# Tuning a minibinder against a Tenacibaculum lipoprotein

The surface our binder covers is a stretch of β-strands, rich in glutamate and threonine, bordered by loops. It belongs to a probable lipoprotein from Tenacibaculum, and the binder is a 63-residue miniprotein. All structures and binding effects here come from computation, not measurement.

Target sequence: MKLLKSFILFVAFATLASCGGDDDAPVFELTTENFAGTYAVTKLRGTNKTSTTASGQTVDISTESYEGDTFQVDLVLSANGSFTYSGEYREVAVTKLNNGSAPVQETSIETENSSGTYTLDSLNRRVTFTDTNIGVINGIFEITSFSANTLVLSKEAEATDNQITTTEEITITFERQ

Starting binder: MSKRQLFRRLLSEGIPVVKVYEDGDKYIIYVFKNNKLYQITVDASDDDETIFEKVKEYVKKLP

A model of the two together, with the target as the first chain:
Amino acid sequence: MKLLKSFILFVAFATLASCGGDDDAPVFELTTENFAGTYAVTKLRGTNKTSTTASGQTVDISTESYEGDTFQVDLVLSANGSFTYSGEYREVAVTKLNNGSAPVQETSIETENSSGTYTLDSLNRRVTFTDTNIGVINGIFEITSFSANTLVLSKEAEATDNQITTTEEITITFERQ
Amino acid sequence: MSKRQLFRRLLSEGIPVVKVYEDGDKYIIYVFKNNKLYQITVDASDDDETIFEKVKEYVKKLP
Repeated sequence: MKLLKSFILFVAFATLASCGGDDDAPVFELTTENFAGTYAVTKLRGTNKTSTTASGQTVDISTESYEGDTFQVDLVLSANGSFTYSGEYREVAVTKLNNGSAPVQETSIETENSSGTYTLDSLNRRVTFTDTNIGVINGIFEITSFSANTLVLSKEAEATDNQITTTEEITITFERQ
Repeated sequence: MSKRQLFRRLLSEGIPVVKVYEDGDKYIIYVFKNNKLYQITVDASDDDETIFEKVKEYVKKLP
């Protein structure tokens, strides 16, 4: 019997040369512990569009863009999964209605008084808010930036009800306190 | 309650609201129903639930 004719030993090199250099520099990680804290709003902008479908055609009803300034608004994220969003800011909005009117600019003081719960999805860089008052901090936001100093939340949402389609885009920038 | 909160709440309850303005002590609310744009005016000094119910009642009565 020929027992040892074809034993070929392959030695596999496991190279550990990945993740060299500055790629190992510490980043303020998106964890529940790091995410919790008090944040002040520093920038807020958004758009709202409403449209309807009539006879198979989509017709724009209104378009609005807005931007905040003069913020006195805090987002408090508790480690237990609760939040508050409260304060006031000045807002400038431009609205165009599809009724023959010219665009209208308005300035207002917006007041926030919201609370509820949040769920962080660190892997997908998302946070879901459930606001008892269904305010601006409600639903699924993308975490588009997160560092020791800064949080940026973005939402793009579309909903259709009673043949009215509403599209909302909002971006909110926070600074950690 | 802010005009933004009123807008979002009306949407969440199925009201076909397209814009809320704040004008002094009033909210001016535009709703779109049956290919027409309607204007509703409510007193902003009313409590939030009263404002919501007034808008809801008005919209039900629209043609």

Each candidate mutates the incumbent, the best binder so far, and is compared with it.

## 1. K19R

Should we worry that K19R might wreck binding?

Result: Yes, binding is predicted to worsen greatly. On the binder's first strand, K19 forms salt bridges with target E64 and E106 and hydrogen-bonds to T95. Arginine keeps the charge, yet yields no reliable pose. Its broader tip may not fit where lysine's does.

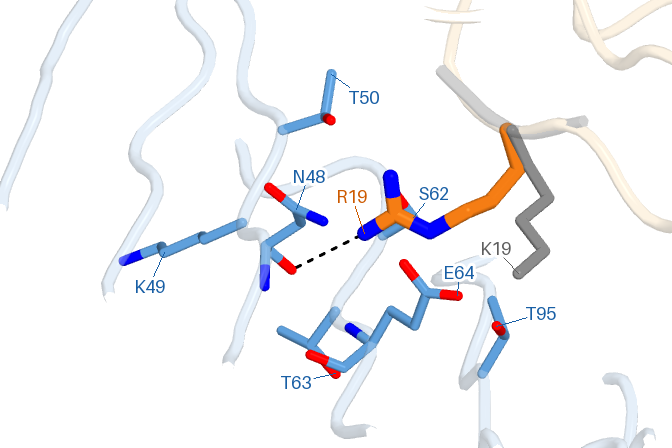
K19R near target E64 and T95, with the old side chain gray, the new one orange and target residues blue. Here and below, any dashes link polar atoms that lie close in one sampled model; a bond that most other predictions lack is treated as absent in the text.

## 2. Q5L

What does Q5L do to binding?

Result: Essentially nothing, by prediction. Q5, on the first helix, only grazes target T111, E112 and N113, while leucine brushes N133, I134 and G135. Neither makes much contact, and the incumbent stays.

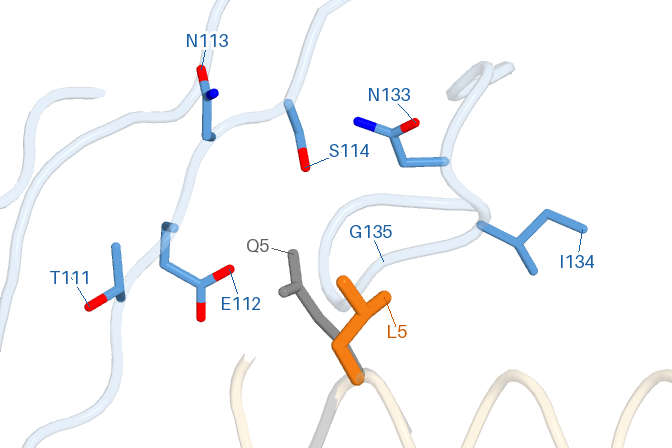
Q5L beside target T111 to S114 and N133 to G135.

## 3. Y21R

Y21R would impair recognition of the target: true or false?

Result: False; predicted recognition holds steady. Arginine rests against target V104 and E106, as this first-strand tyrosine does, so its long side chain seems an adequate substitute. Small contact changes elsewhere bring no net gain, and we keep Y21.

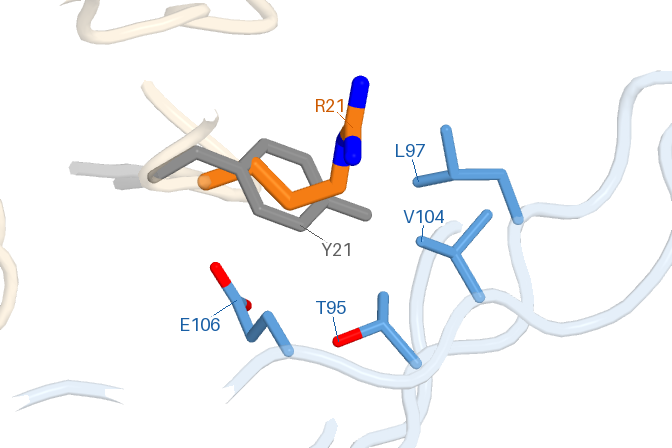
Y21R with target V104 and E106.

## 4. Y21H

Would ordering Y21H give us a better binder?

Result: No, a worse one is expected. Histidine gains a hydrogen bond to target E106 but loses V104. The smaller ring probably covers too little of this surface.

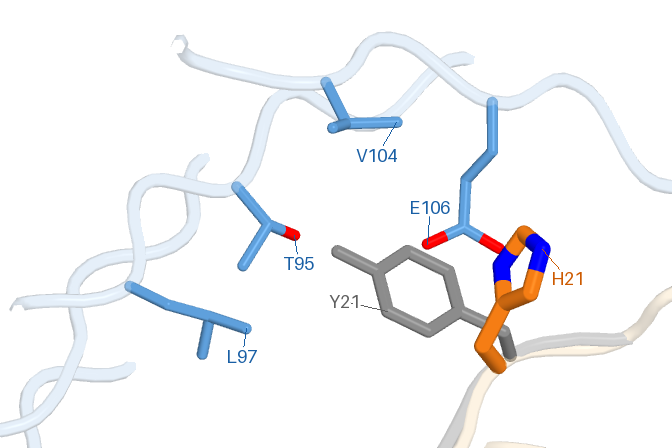
Y21H with target V104 and E106.

## 5. R8Y+V17A+L37V

Does R8Y+V17A+L37V help, hurt or make no difference?

Result: It hurts predicted binding. On the first helix, R8 bridges to target E168 and touches G135 and V136; tyrosine keeps only E168, through packing and a hydrogen bond. Loop position 17 skims target T50 either way, and valine at 37 gives up target N99. Binder S2 also loses its hydrogen bond to target E110. We cannot single out one mutation.

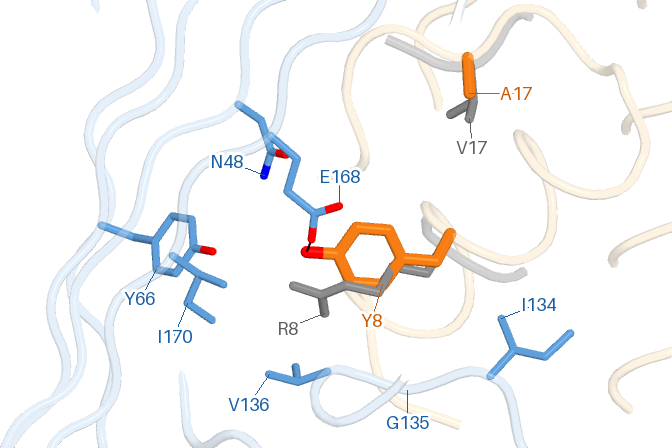
R8Y+V17A with target residues including G135, V136 and E168.

## 6. L37Y

Is there reason to fear for binding with L37Y?

Result: Yes, modelled binding weakens. L37, on the third strand, leans on target N99. Tyrosine adds packing with target I61 and L97 and hydrogen bonds to the backbone of I61 and N98, while binder F32 loses target T52. These mostly richer contacts do not explain the decline.

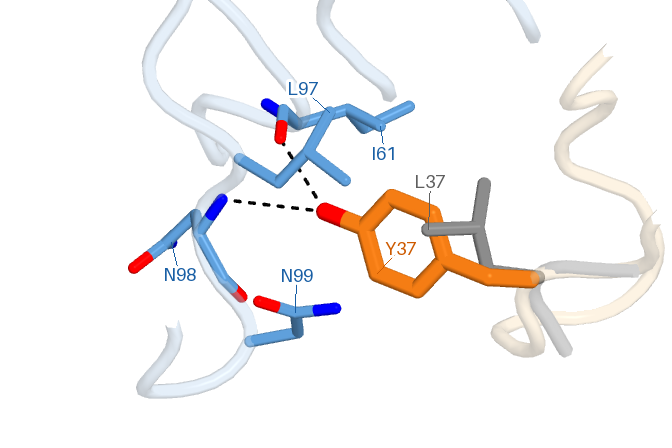
L37Y among target I61, L97, N98 and N99.

## 7. S2Q+Y30K+L37I

What follows for binding from S2Q+Y30K+L37I?

Result: It is predicted to become weaker. Glutamine loses the hydrogen bond from S2, near the binder's N-terminus, to target E110. Lysine at 30, on the second strand, still touches target L97, and isoleucine at 37 adds L97 to N99. The lost bond could matter, but no mutation is isolated.

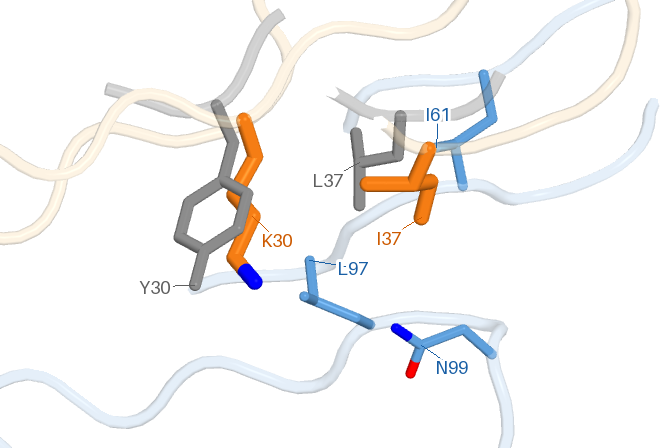
Y30K+L37I near target I61, L97 and N99.

## 8. R4I

Suppose someone claims R4I impairs recognition. Is that true?

Result: True, and severely, in the prediction. From the first helix, R4 forms salt bridges with target E64 and E91 and lies against Y66 and E110. Isoleucine, short and uncharged, cannot supply those bridges, and no dependable pose emerges.

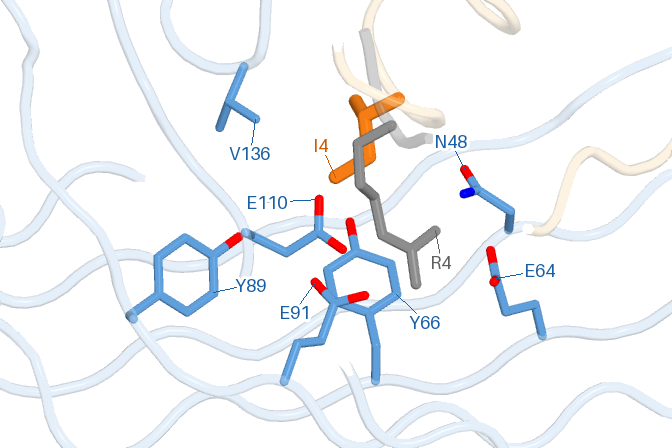
R4I with target E64, Y66, E91 and E110.

## 9. Y21E

Would Y21E be a better binder to order?

Result: No, it is predicted to be worse. Tyrosine's packing on target V104 and E106 gives way to an uncertain pose. A carboxylate beside E106 would plausibly be repelled.

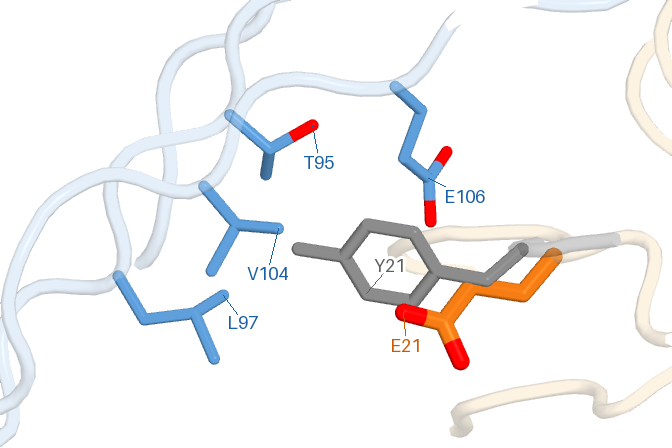
Y21E near target V104 and E106.

## 10. R4H

How would you rate R4H: helpful, harmful or neutral?

Result: Very harmful to computed binding. The model cannot place this binder with confidence. Histidine is shorter than arginine and mostly neutral, so it probably cannot span target E64 and E91.

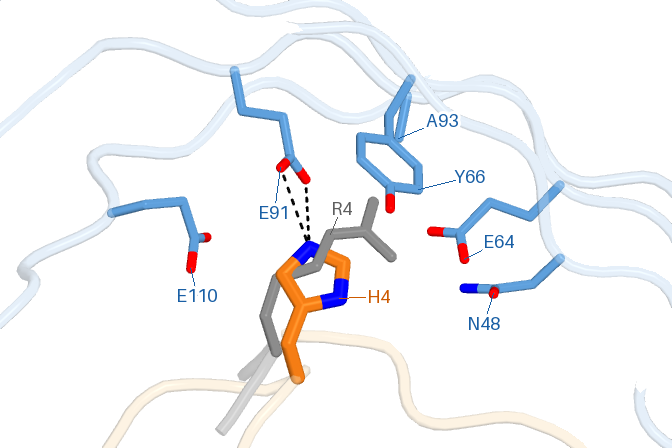
R4H with target E64, Y66, E91 and E110.

## 11. F32L

Might F32L spoil binding?

Result: No, it is expected to enhance it. On the second strand, F32 touches target T52, I61 and I164; leucine keeps the two isoleucines, and the pose shifts. Binder R4 gains a backbone hydrogen bond to target E110, Q5 bonds to target E112, and F7 meets target N48. Binder G14 and V18 lose backbone bonds to target N162 and S62. The smaller side chain may let the helix settle better. F32L becomes the incumbent.

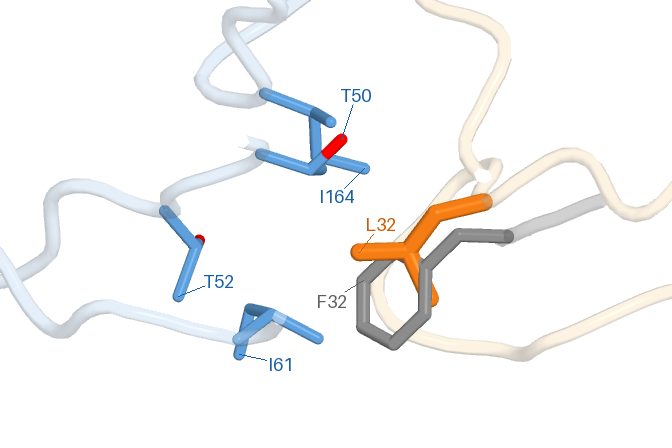
F32L with target T50, T52, I61 and I164.

## 12. G14I

What consequence does G14I have for binding?

Result: Predicted binding becomes much weaker. G14, in the loop after the first helix, lightly touches target A159 to D161. Isoleucine packs against A159, but binder L11 loses target A157, and binder P16 loses target T165 and its backbone bond to T166. The loop may need glycine's small size or flexibility.

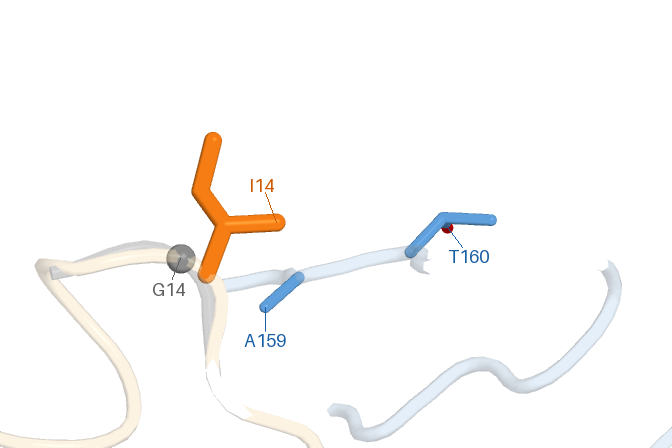
G14I beside target A159 and T160.

## 13. R8M

True or false: R8M would impair recognition?

Result: False; recognition improves in the model. Methionine gives up arginine's salt bridge to target E168 and hydrogen bond to Y66, and packs against V136, E168 and I170. Binder L11 also reaches target E168. This partly hydrophobic patch apparently needs no positive charge. R8M joins F32L in the incumbent.

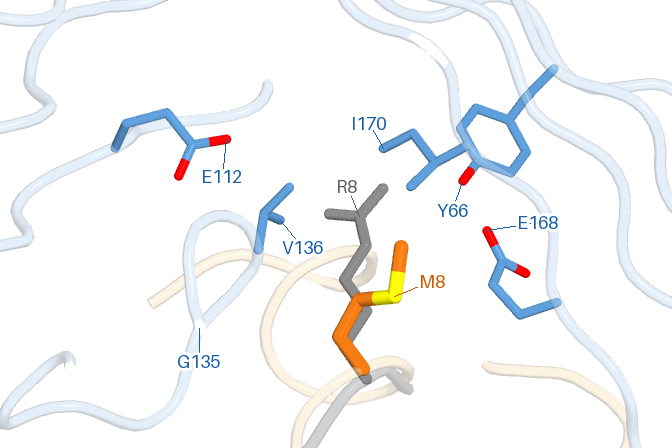
R8M among target Y66, V136, E168 and I170.

## 14. K19I

If we order K19I, do we get a better binder?

Result: No, a far worse one is predicted. Isoleucine cannot reproduce lysine's bonds to target E64, E106 and T95, and the pose becomes unreliable. Taken with K19R, this suggests both charge and shape matter.

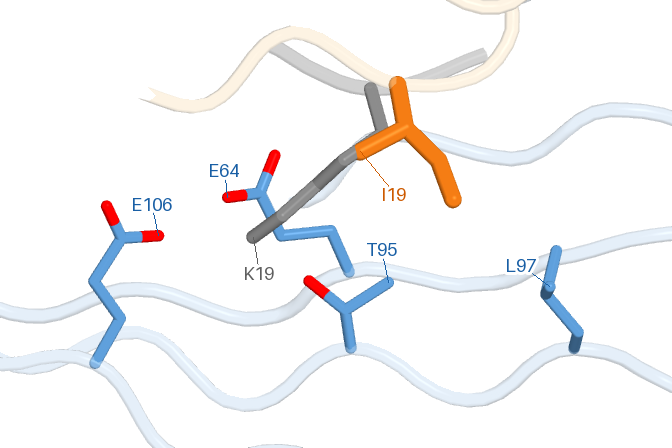
K19I near target E64, T95 and E106.

## 15. R4Q

Is R4Q a help, a hindrance or neither?

Result: A large hindrance to predicted binding. Glutamine can hydrogen-bond but cannot form arginine's salt bridges with target E64 and E91, and no trustworthy pose results. Like isoleucine and histidine, it points to a need for reach and positive charge.

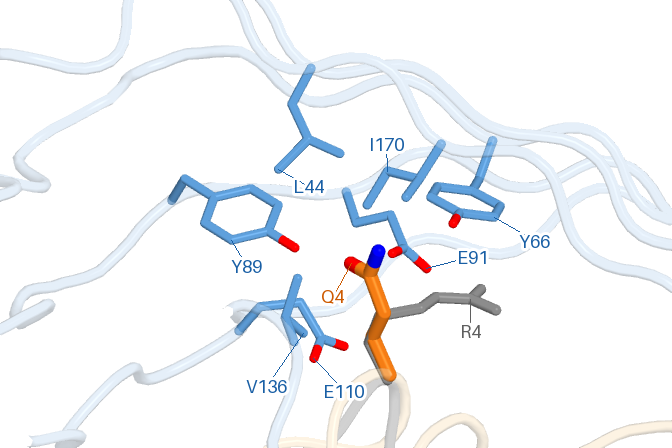
R4Q laid onto the incumbent's pose, with target Y66, E91 and E110.

## 16. Q5A+M8S+P16L

Should Q5A+M8S+P16L make us nervous about binding?

Result: No, binding is predicted to strengthen. Where glutamine made only glancing contact, alanine nestles against target I134, G135 and V136. Serine trades methionine's packing for a hydrogen bond to target E168. In the loop, leucine keeps proline's packing on target D161 and I164 to T166, without its backbone bond. Binder F7 gains target T166 and E168, while S2 and R4 lose hydrogen bonds to target E110. Smaller side chains may let the helix sit closer, though no mutation can be credited alone. All three are kept.

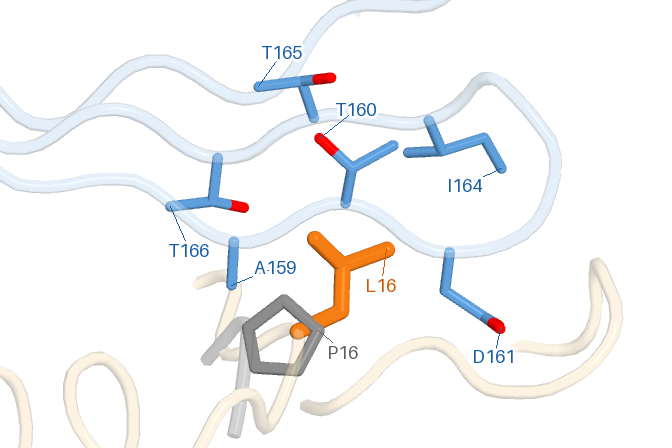
P16L with target D161, I164, T165 and T166.

## What the target wants

The best design is Q5A+R8S+P16L+F32L relative to the start, with much better predicted binding and a confidently modelled interface.

Final binder: MSKRALFSRLLSEGILVVKVYEDGDKYIIYVLKNNKLYQITVDASDDDETIFEKVKEYVKKLP

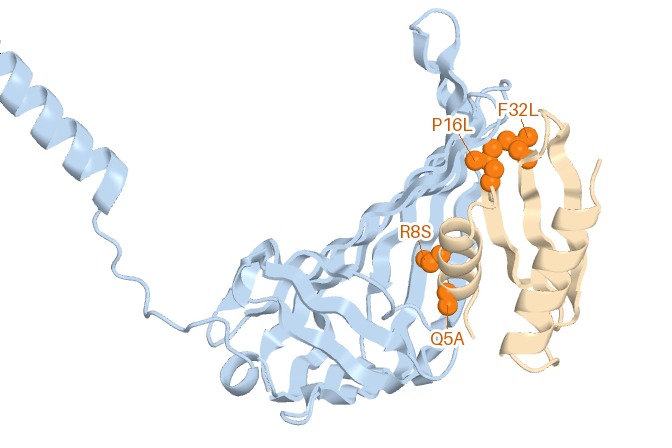
The whole final complex, target pale blue and binder pale orange, with side chains changed from the start as orange spheres.

Above all, the predictions favor binder R4 facing target E64 and E91, and binder K19 facing target E64, E106 and T95. Every replacement tried at either position fares far worse, even arginine for lysine.

Around these anchors, they favor close packing. Binder A5 meets the target's I134 loop, F7 and L11 cover target T166 and E168, and L16 and L32 meet target I164. Binder position 8 does well uncharged, as methionine or, alongside A5 and L16, as serine. Position 21 accepts tyrosine or arginine.

The predictions discourage isoleucine in place of binder G14, histidine or glutamate at 21, and tyrosine at 37, where extra contacts come with weaker modelled binding.